The target was the AP complex mu/sigma subunit domain-containing protein.

Target sequence: MIEDLLIINESGALLYNWHPQGFISNGKEDLLSGFLTAINSFATVERGEDIKSLKLRETQIIFERYDELFQKLTFVITTKNEELIEILHAVLHELMEKFPKLFHDSLNREFNGLVTIFRKFDPYMEEIIKSYGLDIVDTILKQVDKGGALKAVIFFIIF

Starting binder sequence: SKKDDIKKAFRALAKKLKEAGINEFGDAVDEFVDKGSFSLDEVLEIAEKLVSKAAEKPGYSEEEKEQAIKEAKELAKELYKKNGGWPPKKYFQ

Predicted structure:
Amino acid sequence: MIEDLLIINESGALLYNWHPQGFISNGKEDLLSGFLTAINSFATVERGEDIKSLKLRETQIIFERYDELFQKLTFVITTKNEELIEILHAVLHELMEKFPKLFHDSLNREFNGLVTIFRKFDPYMEEIIKSYGLDIVDTILKQVDKGGALKAVIFFIIF
Amino acid sequence: SKKDDIKKAFRALAKKLKEAGINEFGDAVDEFVDKGSFSLDEVLEIAEKLVSKAAEKPGYSEEEKEQAIKEAKELAKELYKKNGGWPPKKYFQ
């Protein structure tokens, strides 16, 4: 499933983050955004390339660049489910079409430090996740992890 | 395609369910992806099988199990009619 979803500008500022319902964040998304910005800058400066993904022992980090506005954006998803990588790239591409359009004026000028306007994307993010069935897949797996097999079966039957 | 991506998401679910030892549920999810369309009778059979199996472990009484099966079947019937089938057409149509 998706663990983290982040949208970062070129300075490493976290513009938007999203977690599945019931995910408990460790609160270090700003550290993650700073780290990813540094690694991507290293790849660009040293290799002349953009990083497409980063694989840790348990976690994959996929990301895409969007450079068409004044603020250059990096869209990031982290997951422990390697099977989902192609789907999550599709999710990223849909984000890259919708987020810059919705917030065009704010993103096509110098960053002013305010990120609260980007929370308006929450219902769009939920709709995207739902359109891939990822909301129900995540719900079923969480109920199974809690030992709630009956609830998980009910969610499968009624979705 | 989005349909193919949805199928992959449910394949990943089936794999995780089987890794957790819930093989009947995992098999039902795989069948869901394979067939893509189910009659009402097939949905009711799946609901009964999966609810009955899931109720074994928590120590439900026979009465509680029968009630859970009945309620699951009633919900399945209602949603089947509302959606014009199962699964909802947006996933595999």

All structures and outcomes here were predicted by computer, and none was tested experimentally.

## Step 1: Ala9 and Phe25

We began with leucine in place of the binder's Ala9 and glutamate in place of its Phe25, a pair predicted to be very harmful. The variant could not be placed reliably on the target, leaving only the old contacts to read. Ala9 had made little contact, while Phe25 had sat against the target's Ile140, Ala152, Val153 and Phe156. A charge among those nonpolar residues was a plausible culprit, though the mutations were not separated.

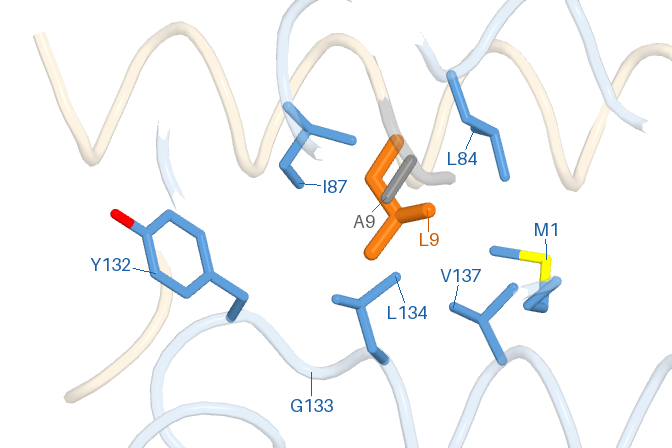
Leucine (orange) in place of Ala9 (gray), with target residues in blue, including Leu84, Leu134 and Val137. Throughout, dashed lines are the polar contacts of just the one model drawn; some don't hold up in repeat predictions, and the text doesn't count them.

## Step 2: Asp5 and Phe25

Back on the starting design, leucine in place of Asp5 accompanied glutamate in place of Phe25. Affinity was again expected to fall sharply, with no dependable binding arrangement. Asp5 had touched the target's Ile87 and Tyr132. Since both steps shared the glutamate, suspicion fell on position 25, where burying a carboxylate would mean stripping away its water.

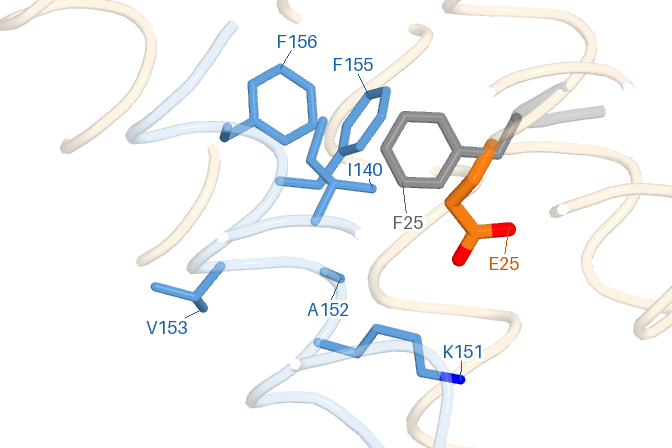
Glutamate in place of Phe25, with the target's Ile140, Ala152, Val153 and Phe156.

## Step 3: Lys2 and Leu50

Next came serine in place of Lys2 and valine in place of Leu50, together predicted to be severely harmful. The binder's placement became uncertain. Lys2 had formed a salt bridge with the target's Glu94 and a hydrogen bond to its Ser131, while Leu50, in helix 3, had met the target's Val153 and Phe156. Both replacements were shorter, so either may have fallen short of its partners.

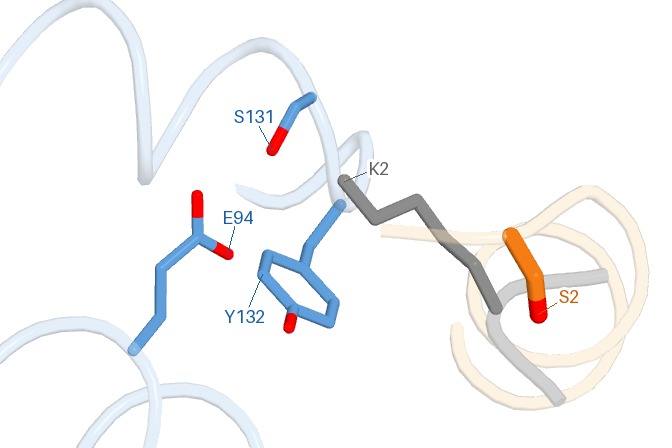
Serine in place of Lys2, with the target's Glu94, Ser131 and Tyr132.

## Step 4: Ile22, Ala28 and Val29

This step put tryptophan in place of Ile22, valine in place of Ala28 and phenylalanine in place of Val29. The trio was expected to reduce affinity greatly, and gave no trustworthy complex. Ile22 had rested on the target's Val144, and Val29 on its Phe156, which Ala28 only grazed. All three side chains grew, so crowding was a reasonable guess.

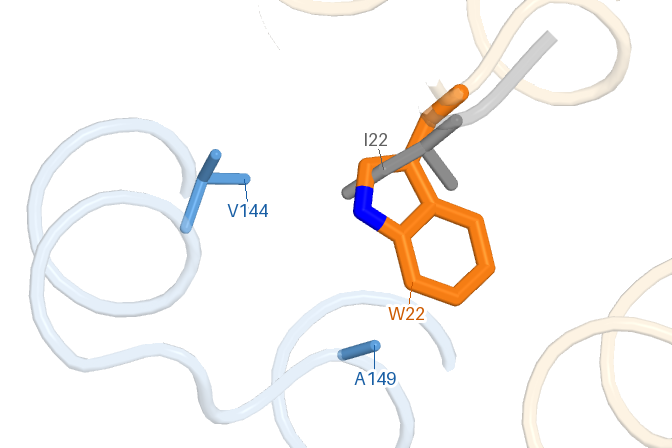
Tryptophan in place of Ile22, with the target's Val144 and Ala149.

## Step 5: Ala9 and Pro58

Leucine in place of Ala9 returned, now with aspartate in place of Pro58, and the combination was predicted to be helpful. Where alanine had hardly reached, leucine extended from helix 1 to the target's Leu84, Gly133, Leu134 and Val137. Proline had lacked a stable partner, whereas aspartate hydrogen-bonded to the target backbone at Ala149 and Leu150. Better hydrophobic burial, the new bonds or both could have contributed. Both mutations were carried forward.

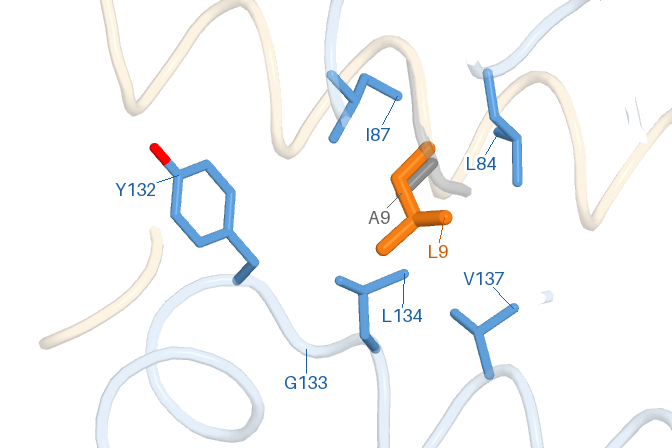
Leucine in place of Ala9, with the target's Leu84, Gly133, Leu134 and Val137.

## Step 6: Phe32

Valine in place of Phe32, in helix 2, was expected to enhance affinity over the best design so far, and was kept. Valine held on to the target's Phe156 but gave up its Phe159. Meanwhile the binder's Trp86 gained a hydrogen bond to the target's Phe156 backbone and contact with Ile157, and the binder's Pro87 reached Phe159. Perhaps the smaller side chain let that binder loop settle closer.

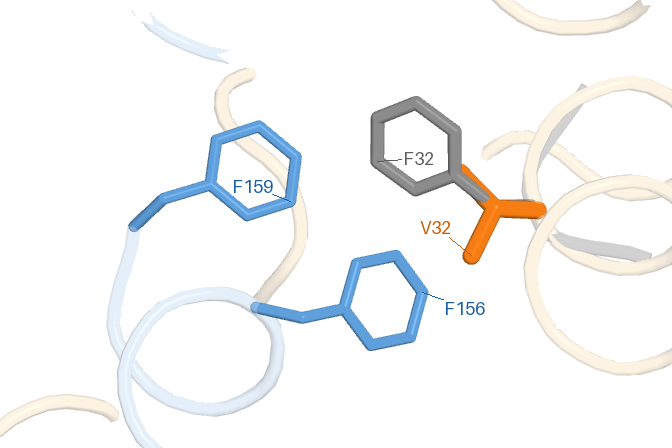
Valine in place of Phe32, with the target's Phe156 and Phe159.

## Step 7: Asp58

With glutamate in place of Asp58, predicted affinity was essentially unchanged. The longer acid still hydrogen-bonded to the target backbone at Ala149 and Leu150, suggesting that either length could serve. Aspartate stayed.

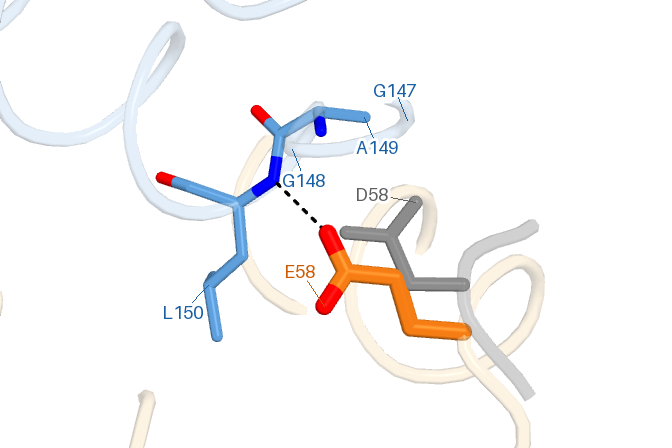
Glutamate in place of Asp58, with the target's Gly148, Ala149 and Leu150.

## Step 8: Leu9, Asp58 and Leu79

Valine in place of Leu9, glycine in place of Asp58 and phenylalanine in place of Leu79 were jointly predicted to be harmless, without benefit, and were not kept. Valine still met the target's Leu134 and Val137, trading Leu84 for Ile87. Glycine lost the backbone hydrogen bonds, while phenylalanine added contact with the target's Phe159. Gains and losses may have cancelled, or each may have mattered little.

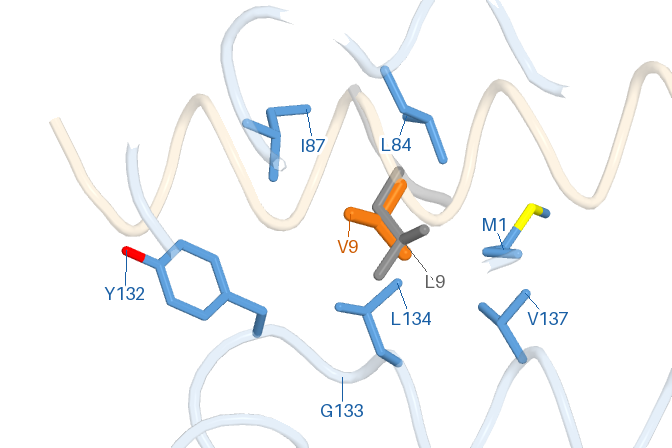
Valine in place of Leu9, with the target's Leu84, Ile87, Leu134 and Val137.

## Step 9: Leu79

Tried alone, phenylalanine in place of Leu79 was expected to leave affinity about where it was. From helix 4, the ring leaned on the target's Ile158 just as leucine had. The extra bulk apparently bought nothing, and leucine remained.

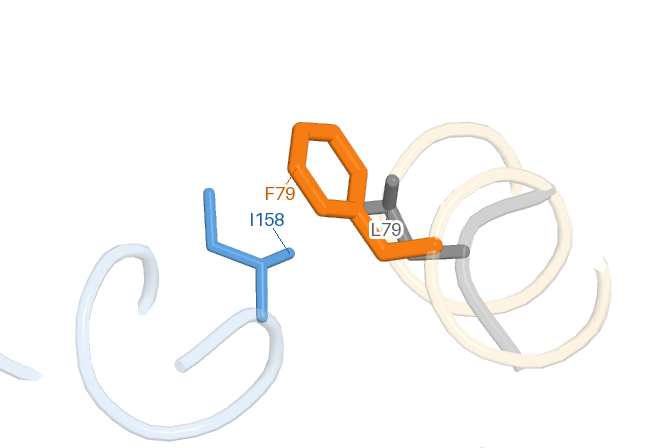
Phenylalanine in place of Leu79, with the target's Ile158.

## Step 10: Leu17 and Lys90

We then had phenylalanine in place of Leu17 and alanine in place of Lys90. This was predicted to be harmful, and was dropped. The ring made fuller contact with the target's Ile140 and Val144, and alanine removed a positive charge near the target's Lys130, both attractive on paper. However, the binder's Lys16 lost the target's Met1 and Asn81, and the binder's Phe10 lost the target's Ile136. Helix 1 may have shifted, but the contacts did not settle the cause.

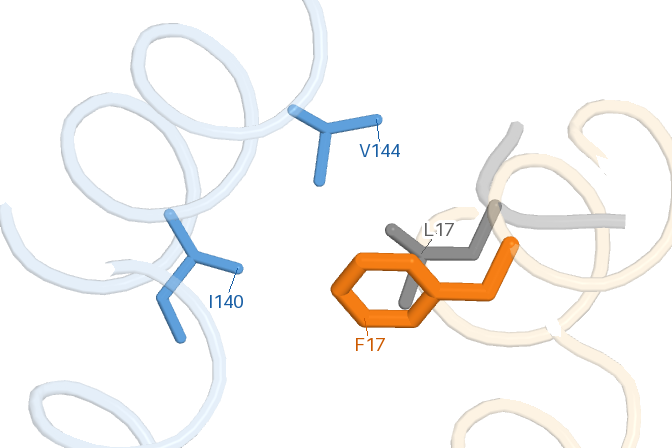
Phenylalanine in place of Leu17, with the target's Ile140 and Val144.

## Step 11: Phe25 and Tyr60

Glutamate in place of Phe25, paired with phenylalanine in place of Tyr60, was expected to reduce affinity drastically. Position 60 touched the target's Leu150 with either ring. Glutamate, though, retained only the target's Val153, losing Ile140, Ala152 and Phe156. The pair was discarded, and it strengthened the inference that this greasy patch disfavored an acid.

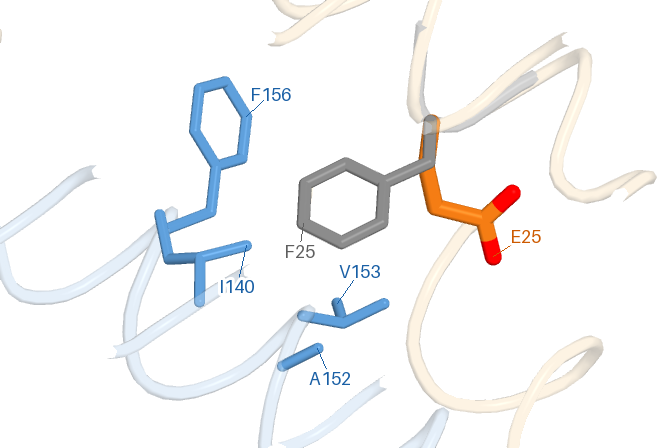
Glutamate in place of Phe25, with the target's Ile140, Ala152, Val153 and Phe156.

## Step 12: Ala76 and Trp86

Here the mutations were valine in place of Ala76 and tyrosine in place of Trp86. They were predicted to be very harmful, and neither was kept. Position 76 merely brushed the target's Ile157 before and after. Trp86 had hydrogen-bonded to the target backbone at Phe156 and Ile157 and lain against both residues and Phe159, whereas tyrosine made no lasting contact. Losing the indole, which combines a broad surface with a hydrogen bond donor, seemed the likelier cause.

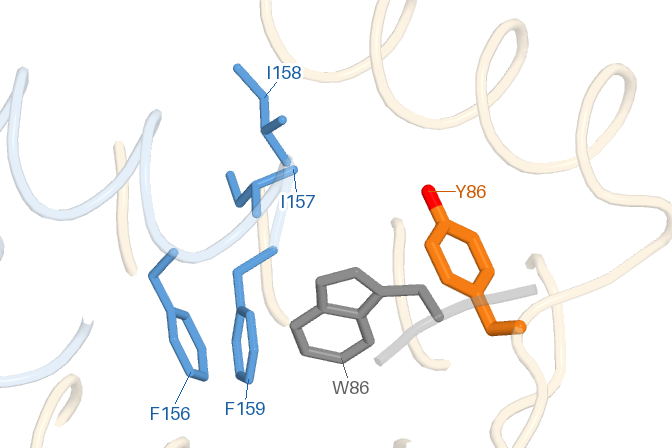
Tyrosine in place of Trp86, with the target's Phe156, Ile157, Ile158 and Phe159.

## Step 13: Val51

Serine in place of Val51, in helix 3, was predicted to be harmless but no improvement. Valine had pressed against the target's Leu150, which serine only skimmed. That contact therefore seemed to contribute little, although valine stayed in the design.

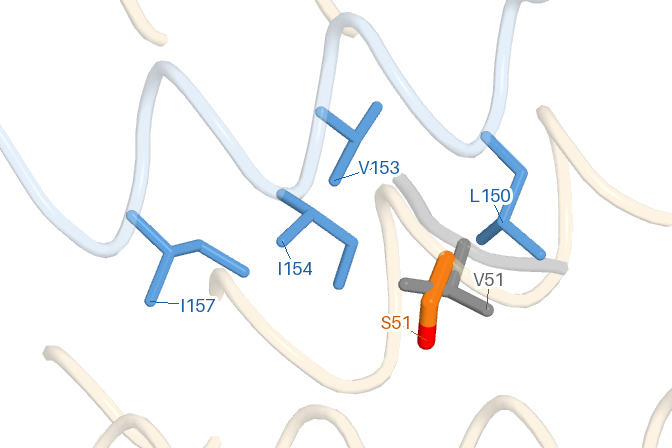
Serine in place of Val51, with the target's Leu150 and Val153.

## Step 14: Phe25

For methionine in place of Phe25, no real change in affinity was expected. Methionine reached the same target residues, Ile140, Ala152, Val153 and Phe156. Set beside the glutamate variants, this suggested that the site needed nonpolar bulk more than an aromatic ring. Phenylalanine was retained.

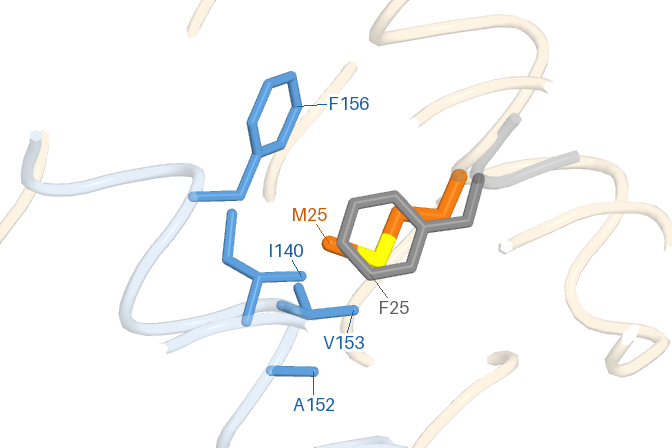
Methionine in place of Phe25, with the target's Ile140, Ala152, Val153 and Phe156.

## Step 15: Leu9

Phenylalanine in place of Leu9 was expected to reduce affinity, so leucine stayed. The ring kept the target's Leu84 and Leu134 and picked up Ile87, but lost Met1 and Val137. Leucine and valine had both reached Val137, so a rigid ring may have fitted this hollow less well than a branched aliphatic chain.

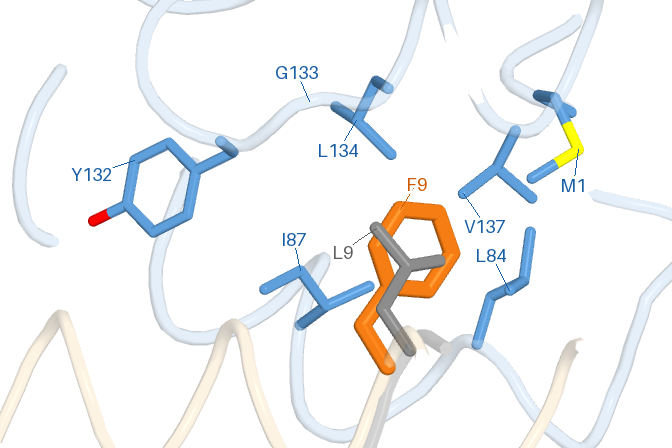
Phenylalanine in place of Leu9, with the target's Met1, Leu84, Ile87, Leu134 and Val137.

## Step 16: Asp5, Ala12 and Asp58

This step combined leucine in place of Asp5, tyrosine in place of Ala12 and serine in place of Asp58. It was predicted to be helpful, and became the best design so far. Alanine had touched only the target's Glu83, while tyrosine also covered Leu84 and Asn81, hydrogen-bonding to the latter. Leucine kept the target's Ile87 and added Glu86, possibly easing repulsion between acids. The binder's Lys15 regained a salt bridge with the target's Glu83. Serine lost aspartate's backbone hydrogen bonds, so the benefit probably came from helix 1, though no mutation could be credited alone.

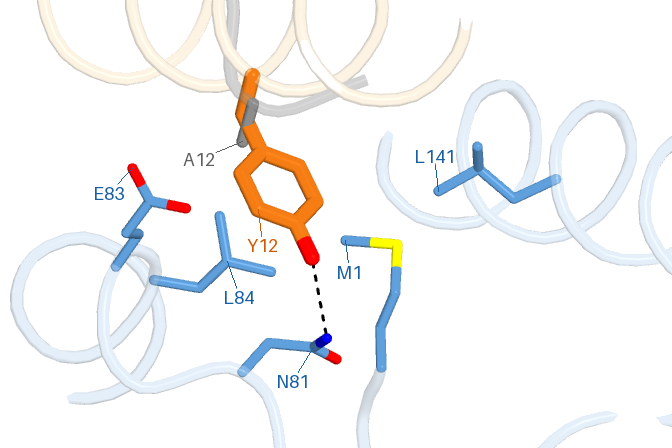
Tyrosine in place of Ala12, with the target's Asn81, Glu83 and Leu84.

## Step 17: Tyr12

Phenylalanine in place of Tyr12 was predicted to be neutral. The hydrogen bond to the target's Asn81 disappeared, but the ring still lay against that residue, Glu83 and Leu84. The hydroxyl thus appeared dispensable, although tyrosine was kept.

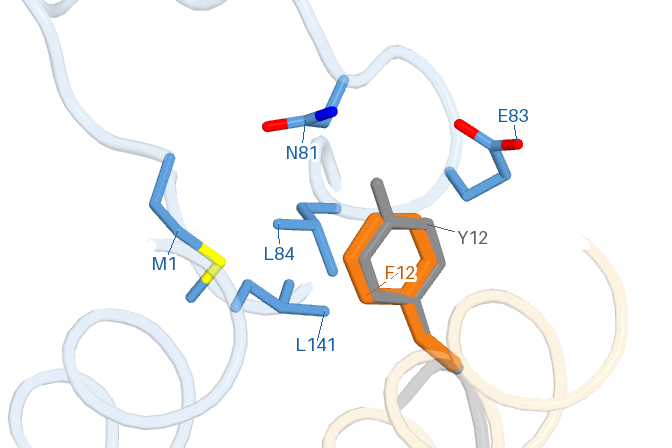
Phenylalanine in place of Tyr12, with the target's Asn81, Glu83 and Leu84.

## The resulting design

The best design overall came from step 16, and was expected to bind far more strongly than the start. It carried leucine in place of both Asp5 and Ala9, tyrosine in place of Ala12, valine in place of Phe32 and serine in place of Pro58.

Final sequence: SKKDLIKKLFRYLAKKLKEAGINEFGDAVDEVVDKGSFSLDEVLEIAEKLVSKAAEKSGYSEEEKEQAIKEAKELAKELYKKNGGWPPKKYFQ

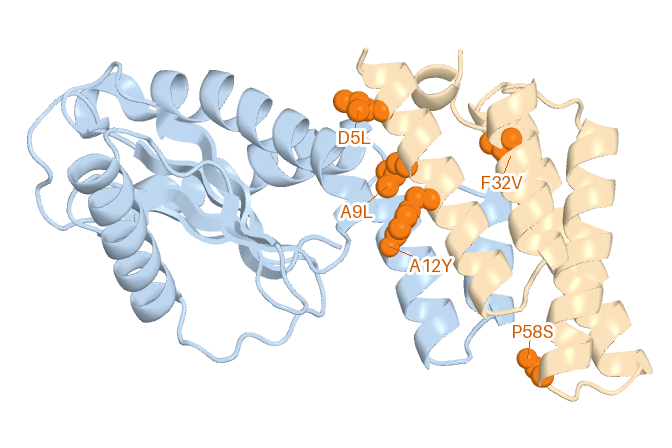
The final complex, with the target pale blue, the binder pale orange and side chains that differ from the start as orange spheres.

So what did this target want from a binder? The predictions favored well-fitted hydrophobic side chains along the target's stretch from Leu134 to Phe159. On the binder, that meant phenylalanine or methionine at 25, tryptophan at 86 to bond with the target backbone, and a branched aliphatic residue such as leucine at 9. Compact valine was preferred to phenylalanine at 32.

Facing the target's Asn81 to Ile87, the predictions favored leucine at binder position 5 together with an aromatic ring at 12. The best design also kept Leu50 and the salt bridges from its Lys2, Lys8 and Lys15 to the target's Glu94, Glu86 and Glu83, respectively. Binder positions 51, 58 and 79 appeared forgiving.

The predictions argued against an acid at 25 and phenylalanine at 9. With less certainty, because the mutations came in groups, they also argued against tyrosine at 86, shorter side chains at 2 and 50, and extra bulk at 17, 22, 28 and 29.